Client: The target is a polymerase beta nucleotidyltransferase domain-containing protein: MNTTKHSLKLSQKEAVVKKISSYLHGECDEITAAYLFGSFVTEDSFADIDLGIITNVEPESSLNYELNLESKLERVIKYPMDIRIINRAPLSFCQSVIRNGRIVVDRDPNMRADFEGLILKKYFDFAPFHRRYLQEVINAPI

The starting design is a 67-residue minibinder: SEVDRLRGQLSGIAAEIAYRLANAPTDQQRKDYRSLLDAVLALTRKYKTAAELSRLVTKARRQMADI

Predicted complex (target, then binder):
Amino acid sequence: MNTTKHSLKLSQKEAVVKKISSYLHGECDEITAAYLFGSFVTEDSFADIDLGIITNVEPESSLNYELNLESKLERVIKYPMDIRIINRAPLSFCQSVIRNGRIVVDRDPNMRADFEGLILKKYFDFAPFHRRYLQEVINAPI
Amino acid sequence: SEVDRLRGQLSGIAAEIAYRLANAPTDQQRKDYRSLLDAVLALTRKYKTAAELSRLVTKARRQMADI
């Protein structure tokens, strides 16, 4: 388990984001959307960089795909990555990624909007308790 | 050794995947468990370091849980 923490200034984080985005755009045509999330995005320090990806065709082995991409990206950016295909990931995880994530690849904005909408709809339907909470947020004064 | 411990964990993970594969209720789950099992077995043989094997343990458990 990686217990080393890294701390980067905003400009250094933006340089890392740019490297990740450029690599994905240049080398990974199958990735239609990607989100950075977790402590790299939300906090001053982080142990690894979390990336959620949507692919246009699911790989034969998600395990091989994720590990291979982590290895390739880590050689470029010099920070540990945790890459997860979210095409069929658990509902609550997907909701967390889209709520808190920063988009770094968006090849098909309509597909991404449809994905996010479907996750939100399922999250409300599956958890009536969560539906009531969101209803209150939607109805709250702006 | 740390490597030996991790290989033991991966052997247990592979056994659990095989059990789930045999008992999977849908064709999609059977396909997913087969693919995961094949990948775990192949990568366990390929990887030599504790760092590689530890990452494999973490990823394999996560993916098994998601199926």
């Amino acid at each position: 388990m990686n217990t080393t923490k890294h701390s980067l200034k905003l400009s250094q984080k933006e340089a890392v984001v740019k490297k990740i985005s450029s690599y994905l755009h240049g080398e990974c045509d199958e990735i239609t959307a990607a989100y950075l999330f977790g402590s790299f995005v939300t906090e001053d320090s982080f142990a690894d960089i979390d990336l959620g990806i949507i692919t246009n065709v699911e790989p034969e082995s998600s395990l091989n795909y994720e590990l291979n991409l982590e290895s390739k990206l880590e050689r470029v950016i010099k920070y540990p990555m945790d890459i997860r295909i979210i095409n069929r990931a658990p509902l609550s995880f997907c909701q967390s990624v889209i709520r808190n994530g920063r988009i770094v690849v968006d090849r098909d904005p309509n597909m991404r909007a449809d994905f996010e909408g479907l996750i939100l709809k399922k999250y409300f339907d599956f958890a009536p308790f969560h539906r009531r909470y969101l209803q209150e947020v939607i109805n709250a004064p702006i | 050794s740390e490597v030996d411990r991790l290989r033991g964990q991966l052997s247990g993970i592979a056994a659990e995947i095989a059990y789930r594969l045999a008992n999977a209720p849908t064709d999609q789950q059977r396909k997913d468990y087969r693919s995961l099992l094949d990948a775990v077995l192949a990568l366990t043989r390929k990887y030599k370091t504790a760092a590689e094997l530890s990452r494999l343990v973490t990823k394999a458990r996560r993916q098994m849980a998601d199926i």

Where do they meet?

Consultant: Binder helices 2 and 3 and the loop between them cover the target's hydrophobic L63 and L67. Helix 3 also pairs with the target's acidic E66, E70, E74 and D82 and its basic R84. All structures and outcomes here are computed predictions, unverified by measurement.

Client: The first candidate has two binder mutations, A60E and R62Q, in helix 3. A60 has no steady contact, while R62 forms a salt bridge with target D82. Is it true that they would leave binding unaffected?

Consultant: No, predicted binding drops sharply, and no reliable bound arrangement emerges. Removing a positive charge and adding a negative one probably suits this acidic surface poorly. The starting design remains our baseline.

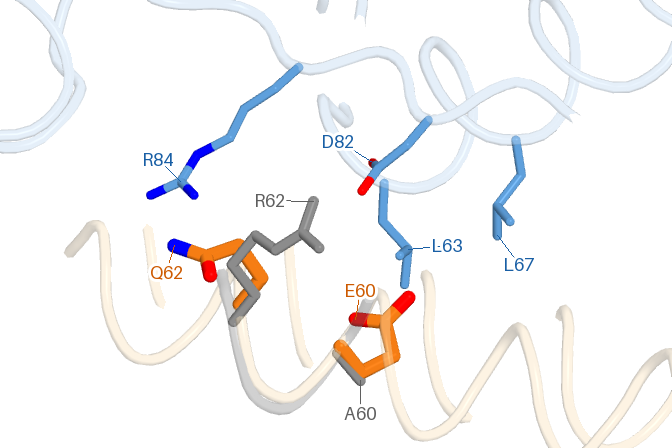
R62Q and A60E overlaid on the earlier pose, with old side chains gray, new ones orange, and target L63, L67, D82 and R84 blue. Throughout, dashed lines are the polar contacts of just the one model drawn; only those that persist from model to model count as bonds in the text.

Client: In helix 2, A39 rests against target L63 and V40 grazes it. Does A39Q with V40F favour binding or disfavour it?

Consultant: Neither, the predictions suggest, so the baseline stays. Q39 still touches target L63 and hydrogen-bonds to target S61 and the backbone of S62 and L63. Those bonds may only repay the cost of removing water from polar groups. F40 remains marginal.

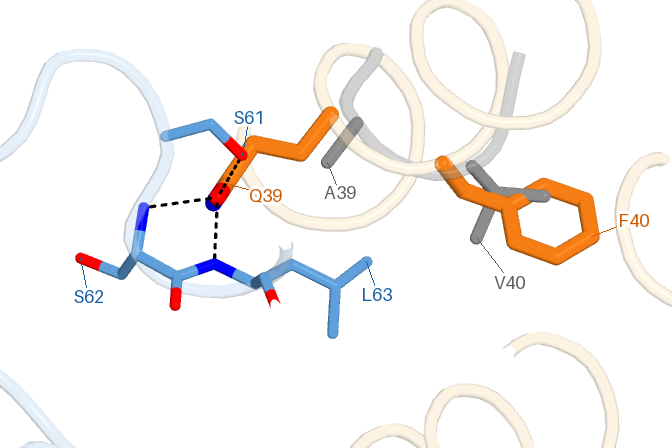
A39Q and V40F near target S61, S62 and L63, with the old binder overlaid on the new pose.

Client: K59 lies against target L63 and L67, bridges to E66, E70 and D82, and hydrogen-bonds to the I83 backbone. Binder D66 pairs with target R84. Does binding get worse or better with K59V and D66Y?

Consultant: Much worse, by prediction, with no dependable pose. Valine lacks lysine's reach and charge, and tyrosine cannot replace aspartate's salt bridge, so either loss could matter.

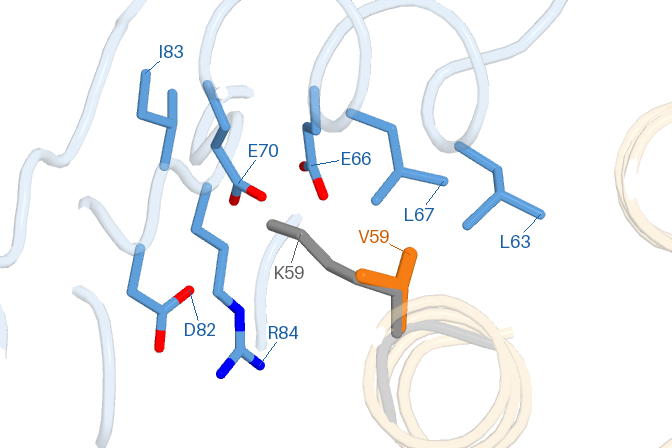
K59V overlaid on the earlier pose, near target E66, E70, D82 and I83.

Client: Q28 in helix 2 has no steady partner, and R55 in helix 3 pairs with target E70 and E74. Indicate whether Q28R with R55K raises, lowers or preserves binding.

Consultant: It raises predicted binding, and both mutations enter the baseline. R28 gains a salt bridge to target E58, though it also approaches the target's positive R88. K55 keeps both bridges and adds packing against target L67. Either the extra charge pair or the packing could explain the gain.

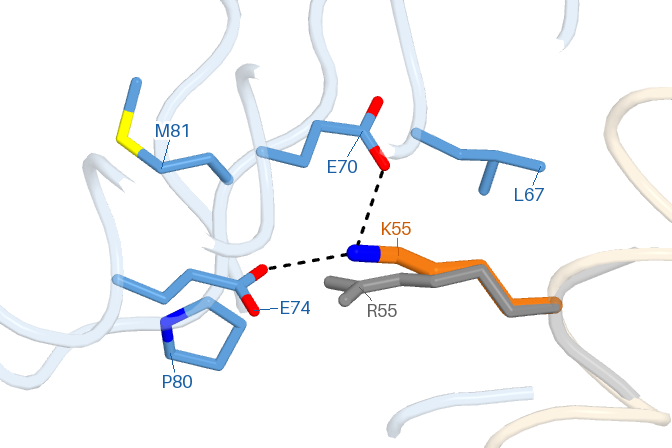
R55K beside target L67, E70 and E74.

Client: K59 holds its three target acids, while Q63 nestles against target S62 and L63, hydrogen-bonding to their backbone and to E66. Would the K59M and Q63R candidate bind better or worse than the baseline?

Consultant: Far worse in the predictions, with no convincing placement. Methionine is about as long as lysine but uncharged, so lost salt bridges are a plausible cause, although R63 may contribute.

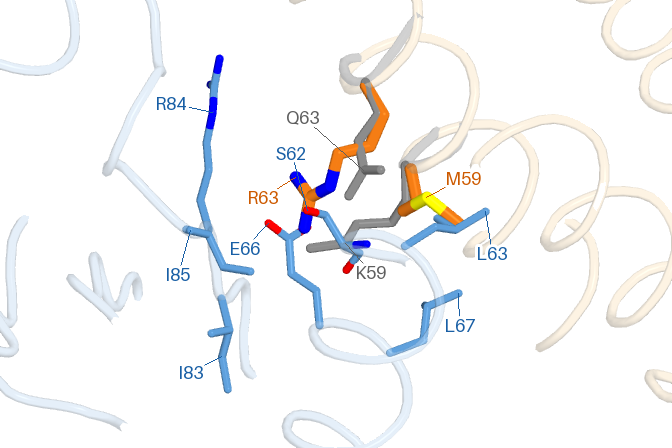
K59M and Q63R overlaid on the earlier pose, near target S62, L63 and E66.

Client: L56 in helix 3 touches target L63. R62 pairs with target D82 and lies against R84. Is it true that L56R with R62Y would leave binding unaffected?

Consultant: No, modelled binding falls steeply, and the binder's position becomes uncertain. The pair probably puts charge beside a hydrophobic patch while giving up a salt bridge.

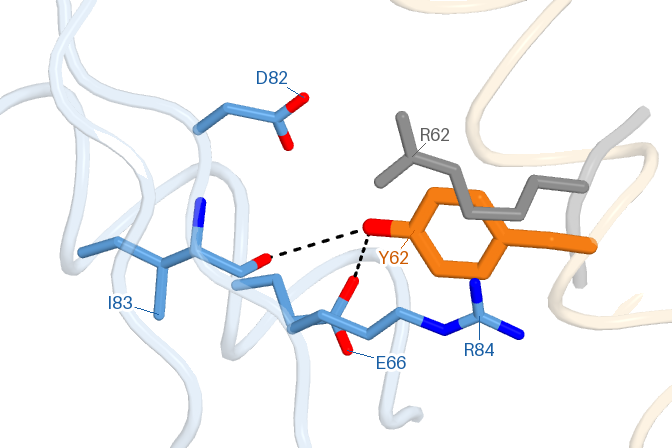
R62Y near target E66, D82, I83 and R84.

Client: R28 pairs with target E58, and K59 with target E66, E70 and D82. Does R28H with K59L favour binding or disfavour it?

Consultant: It strongly disfavours predicted binding, leaving no trustworthy pose. Leucine is uncharged and histidine mostly so, which likely removes salt bridges at both sites.

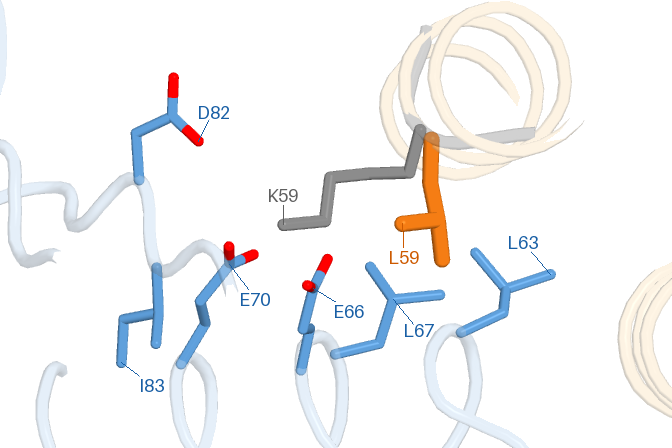
K59L overlaid on the earlier pose, near target E66, E70 and D82.

Client: In helix 2, V40 skims target L63 and L43 sits against it. Can you tell me whether binding gets worse or better with V40K and L43Y?

Consultant: Much worse is the expectation. Y43 trades target L63 for packing against N64 and L67, with hydrogen bonds to N64 and N68. K40 hardly reaches the target. The contacts give no clear cause, though charge near the hydrophobic patch or tyrosine's bulk may be costly.

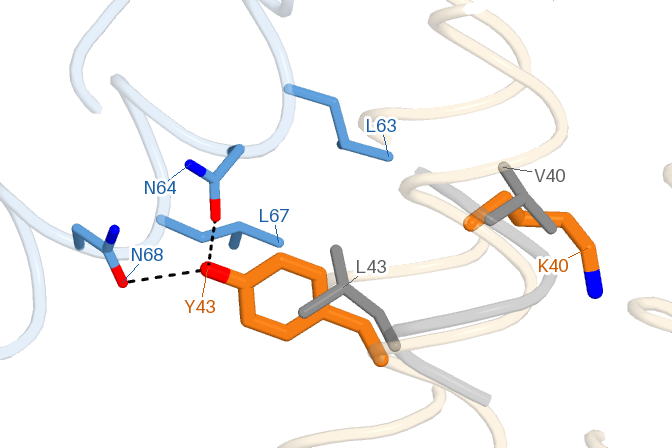
L43Y and V40K beside target L63, N64, L67 and N68.

Client: D32 in helix 2 pairs with target R88 but sits near the like-charged E58. R62 contacts target D82 and R84. Indicate whether D32Q with R62K raises, lowers or preserves binding.

Consultant: It lowers computed binding. K62 keeps only the target D82 bridge, and Q32 touches target P90 instead of R88. Binder R28 also loses target E58, and binder S35 loses its hydrogen bond to the target E60 backbone. These losses apparently outweigh new contacts from binder L43 and Y47.

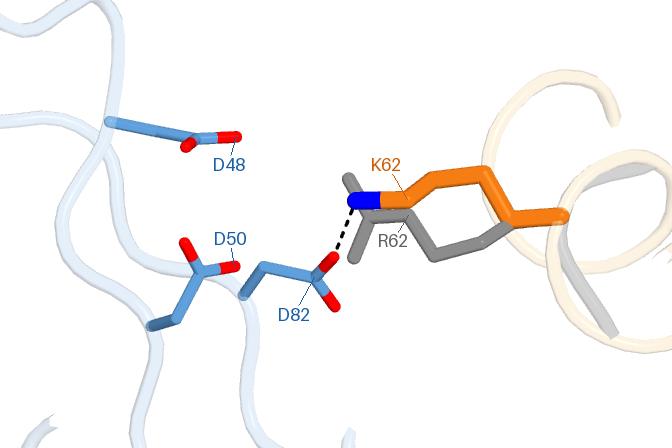
R62K near target D48, D50 and D82, with the old binder overlaid on the new pose.

Client: V40 only brushes target L63, as the loop residue Y47 does target L67. Would V40E with Y47Q bind better or worse than the baseline?

Consultant: Far worse, as modelled. E40 stays at the fringe of target L63, and Q47 has no steady contact. Making two peripheral positions more polar may weaken the cover over the target's leucines.

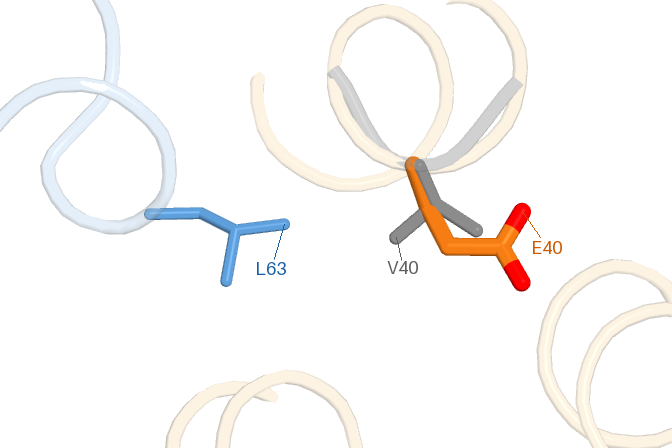
V40E beside target L63.

Client: L56 leans on target L63, and Q63 contacts target S62, L63 and E66. Is it true that L56Q with Q63R would leave binding unaffected?

Consultant: No, predicted binding drops greatly. R63 gains a salt bridge to target E66 and hydrogen-bonds to S62, but approaches the positive R84. Q56 merely grazes target L67, and binder positions 39, 56 and 63 all stop packing against target L63. The new bridge probably cannot repay that loss.

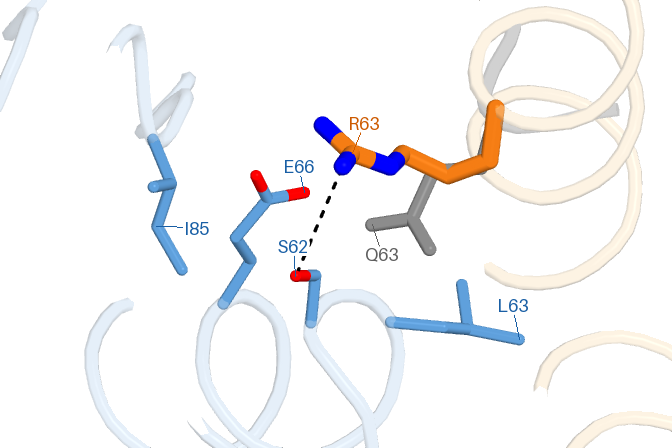
Q63R beside target S62, L63, E66 and I85.

Client: L43 touches target L63, and R62 bridges to target D82 alongside R84. Does L43N with R62F favour binding or disfavour it?

Consultant: It disfavours it in the predictions. N43 hydrogen-bonds to target N64. F62 lies against target R84 but cannot pair with D82, which may account for the decline.

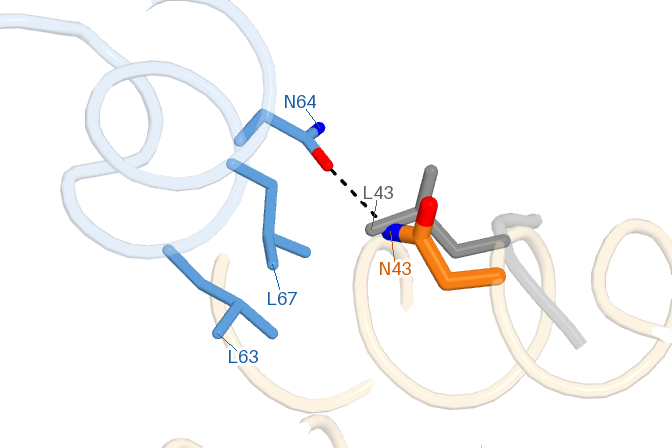
L43N beside target L63, N64 and L67.

Client: K55 pairs with target E70 and E74, and K59 with target E66, E70 and D82. Both touch target L67. Does binding get worse or better with K55R and K59L?

Consultant: Much worse, by prediction, with no credible docking. Arginine at 55 is compatible with the starting pose, so suspicion falls mainly on losing the charge at 59.

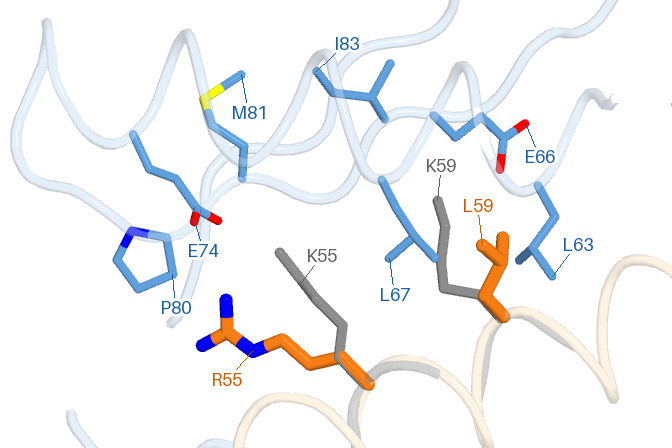
K59L and K55R overlaid on the earlier pose, near target E66, L67, E74 and I83.

Client: S11 in helix 1 has no steady contact, and L43 rests on target L63. Indicate whether S11K with L43N raises, lowers or preserves binding.

Consultant: It raises expected binding, and both mutations join the baseline. N43 again hydrogen-bonds to target N64, and binder Y47 settles against target L67. K11 finds no partner, though its charge might help at a distance. A small amide may suit this polar edge, and the contrast with L43N plus R62F suggests that R62F is that pair's liability.

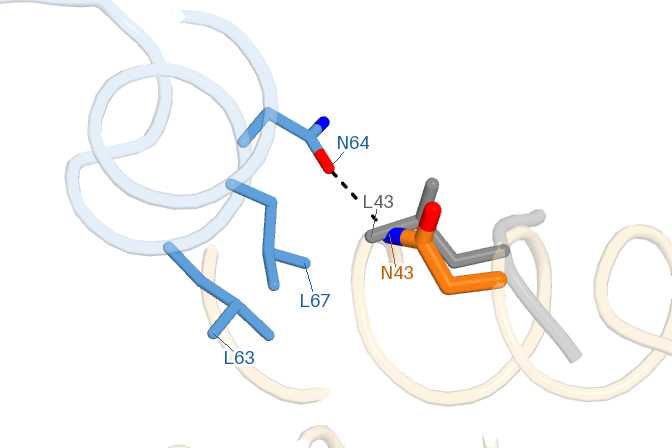
L43N with target L63, N64 and L67.

Client: A50 in helix 3 just reaches target M1. Q63 lies against target S62 and L63, hydrogen-bonding to the L63 backbone and to E66. Would A50L with Q63H bind better or worse than the baseline?

Consultant: Better, as predicted, so this becomes the baseline. H63 keeps the packing and the bond to target E66, while L50 has no steady contact and binder L56 loses its packing against target L63. The contacts do not explain the gain, and neither mutation can be credited alone.

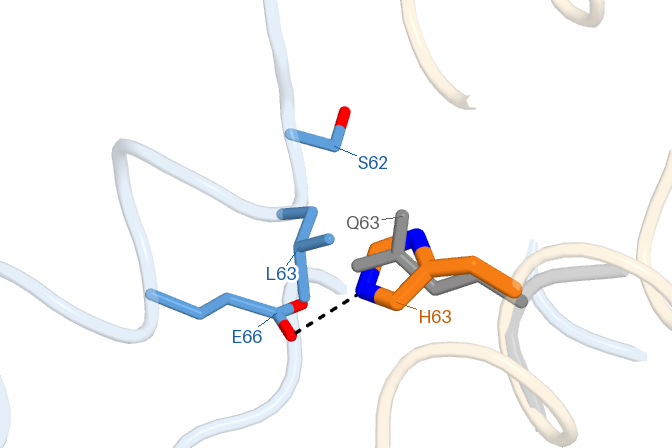
Q63H beside target S62, L63 and E66.

Client: L36 in helix 2 touches target L63, and H63 contacts target S62, L63 and E66. Is it true that L36F with H63Y would leave binding unaffected?

Consultant: No, computed binding falls sharply. Both new residues keep the old contacts, and Y63 adds packing against target E66. The contacts offer no explanation, though the larger rings may fit poorly.

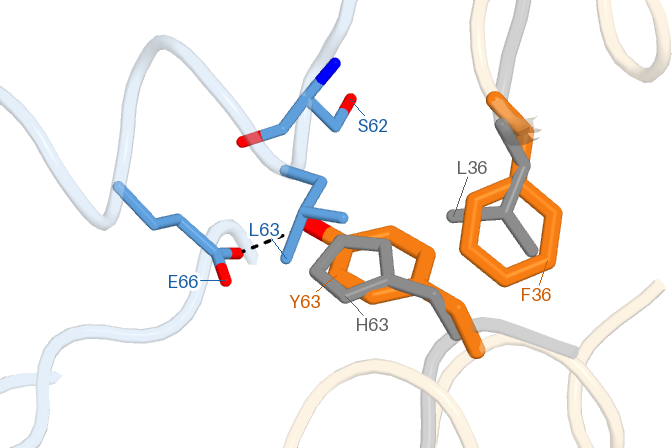
H63Y and L36F around target S62, L63 and E66.

Client: Y47 rests against target L67, and A60 scarcely meets target L63. Does Y47I with A60Y favour binding or disfavour it?

Consultant: It strongly disfavours modelled binding. Y60 now presses against target L63, but I47 loses steady contact. Binder A39, K55 and K59 also lose packing against target L63, E70 and E66, respectively. Bulk at 60 may wedge the surfaces apart, while isoleucine may lack tyrosine's reach.

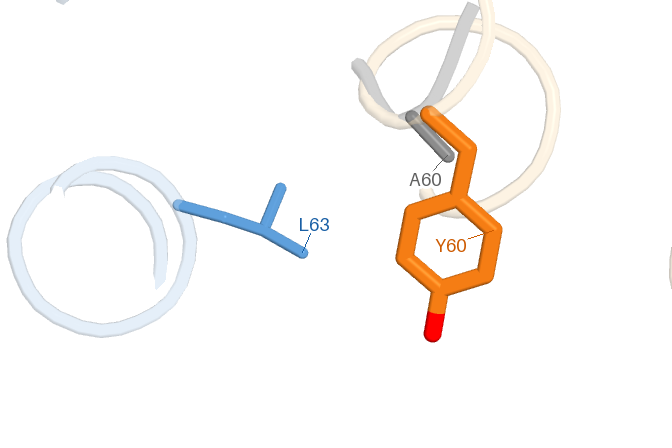
A60Y beside target L63.

Client: Which design comes out best overall?

Consultant: The one carrying S11K, Q28R, L43N, A50L, R55K and Q63H. It has a confidently modelled interface and is predicted to bind far better than the start: SEVDRLRGQLKGIAAEIAYRLANAPTDRQRKDYRSLLDAVLANTRKYKTLAELSKLVTKARRHMADI

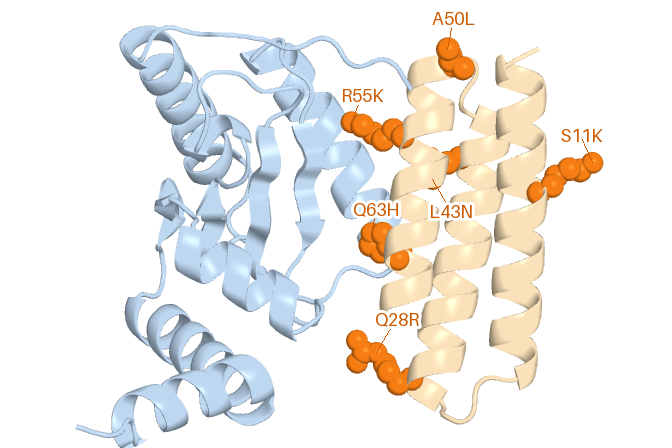
The final complex, with the target pale blue, the binder pale orange and side chains that differ from the start as orange spheres.

Client: What does this target want from a binder?

Consultant: The predictions favour long, positive side chains facing its acids. Binder K59 is central, reaching target E66, E70 and D82. Around it, K55 pairs with target E70 and E74, R62 with target D82, and R28 with target E58. Binder D32 and D66 answer the target's R88 and R84.

They also favour modest hydrophobic residues, binder L36 and A39, against target L63, with Y47 over target L67. Compact hydrogen-bonding residues suit the edges: N43 for target N64 and H63 for target E66.

Because the mutations come in pairs, individual preferences are inferences. Still, the predictions argue against uncharged residues at binder position 59, replacing R62 or Y47, charge at 40, polar residues at 56, larger residues at 36 or 60, and arginine or tyrosine at 63.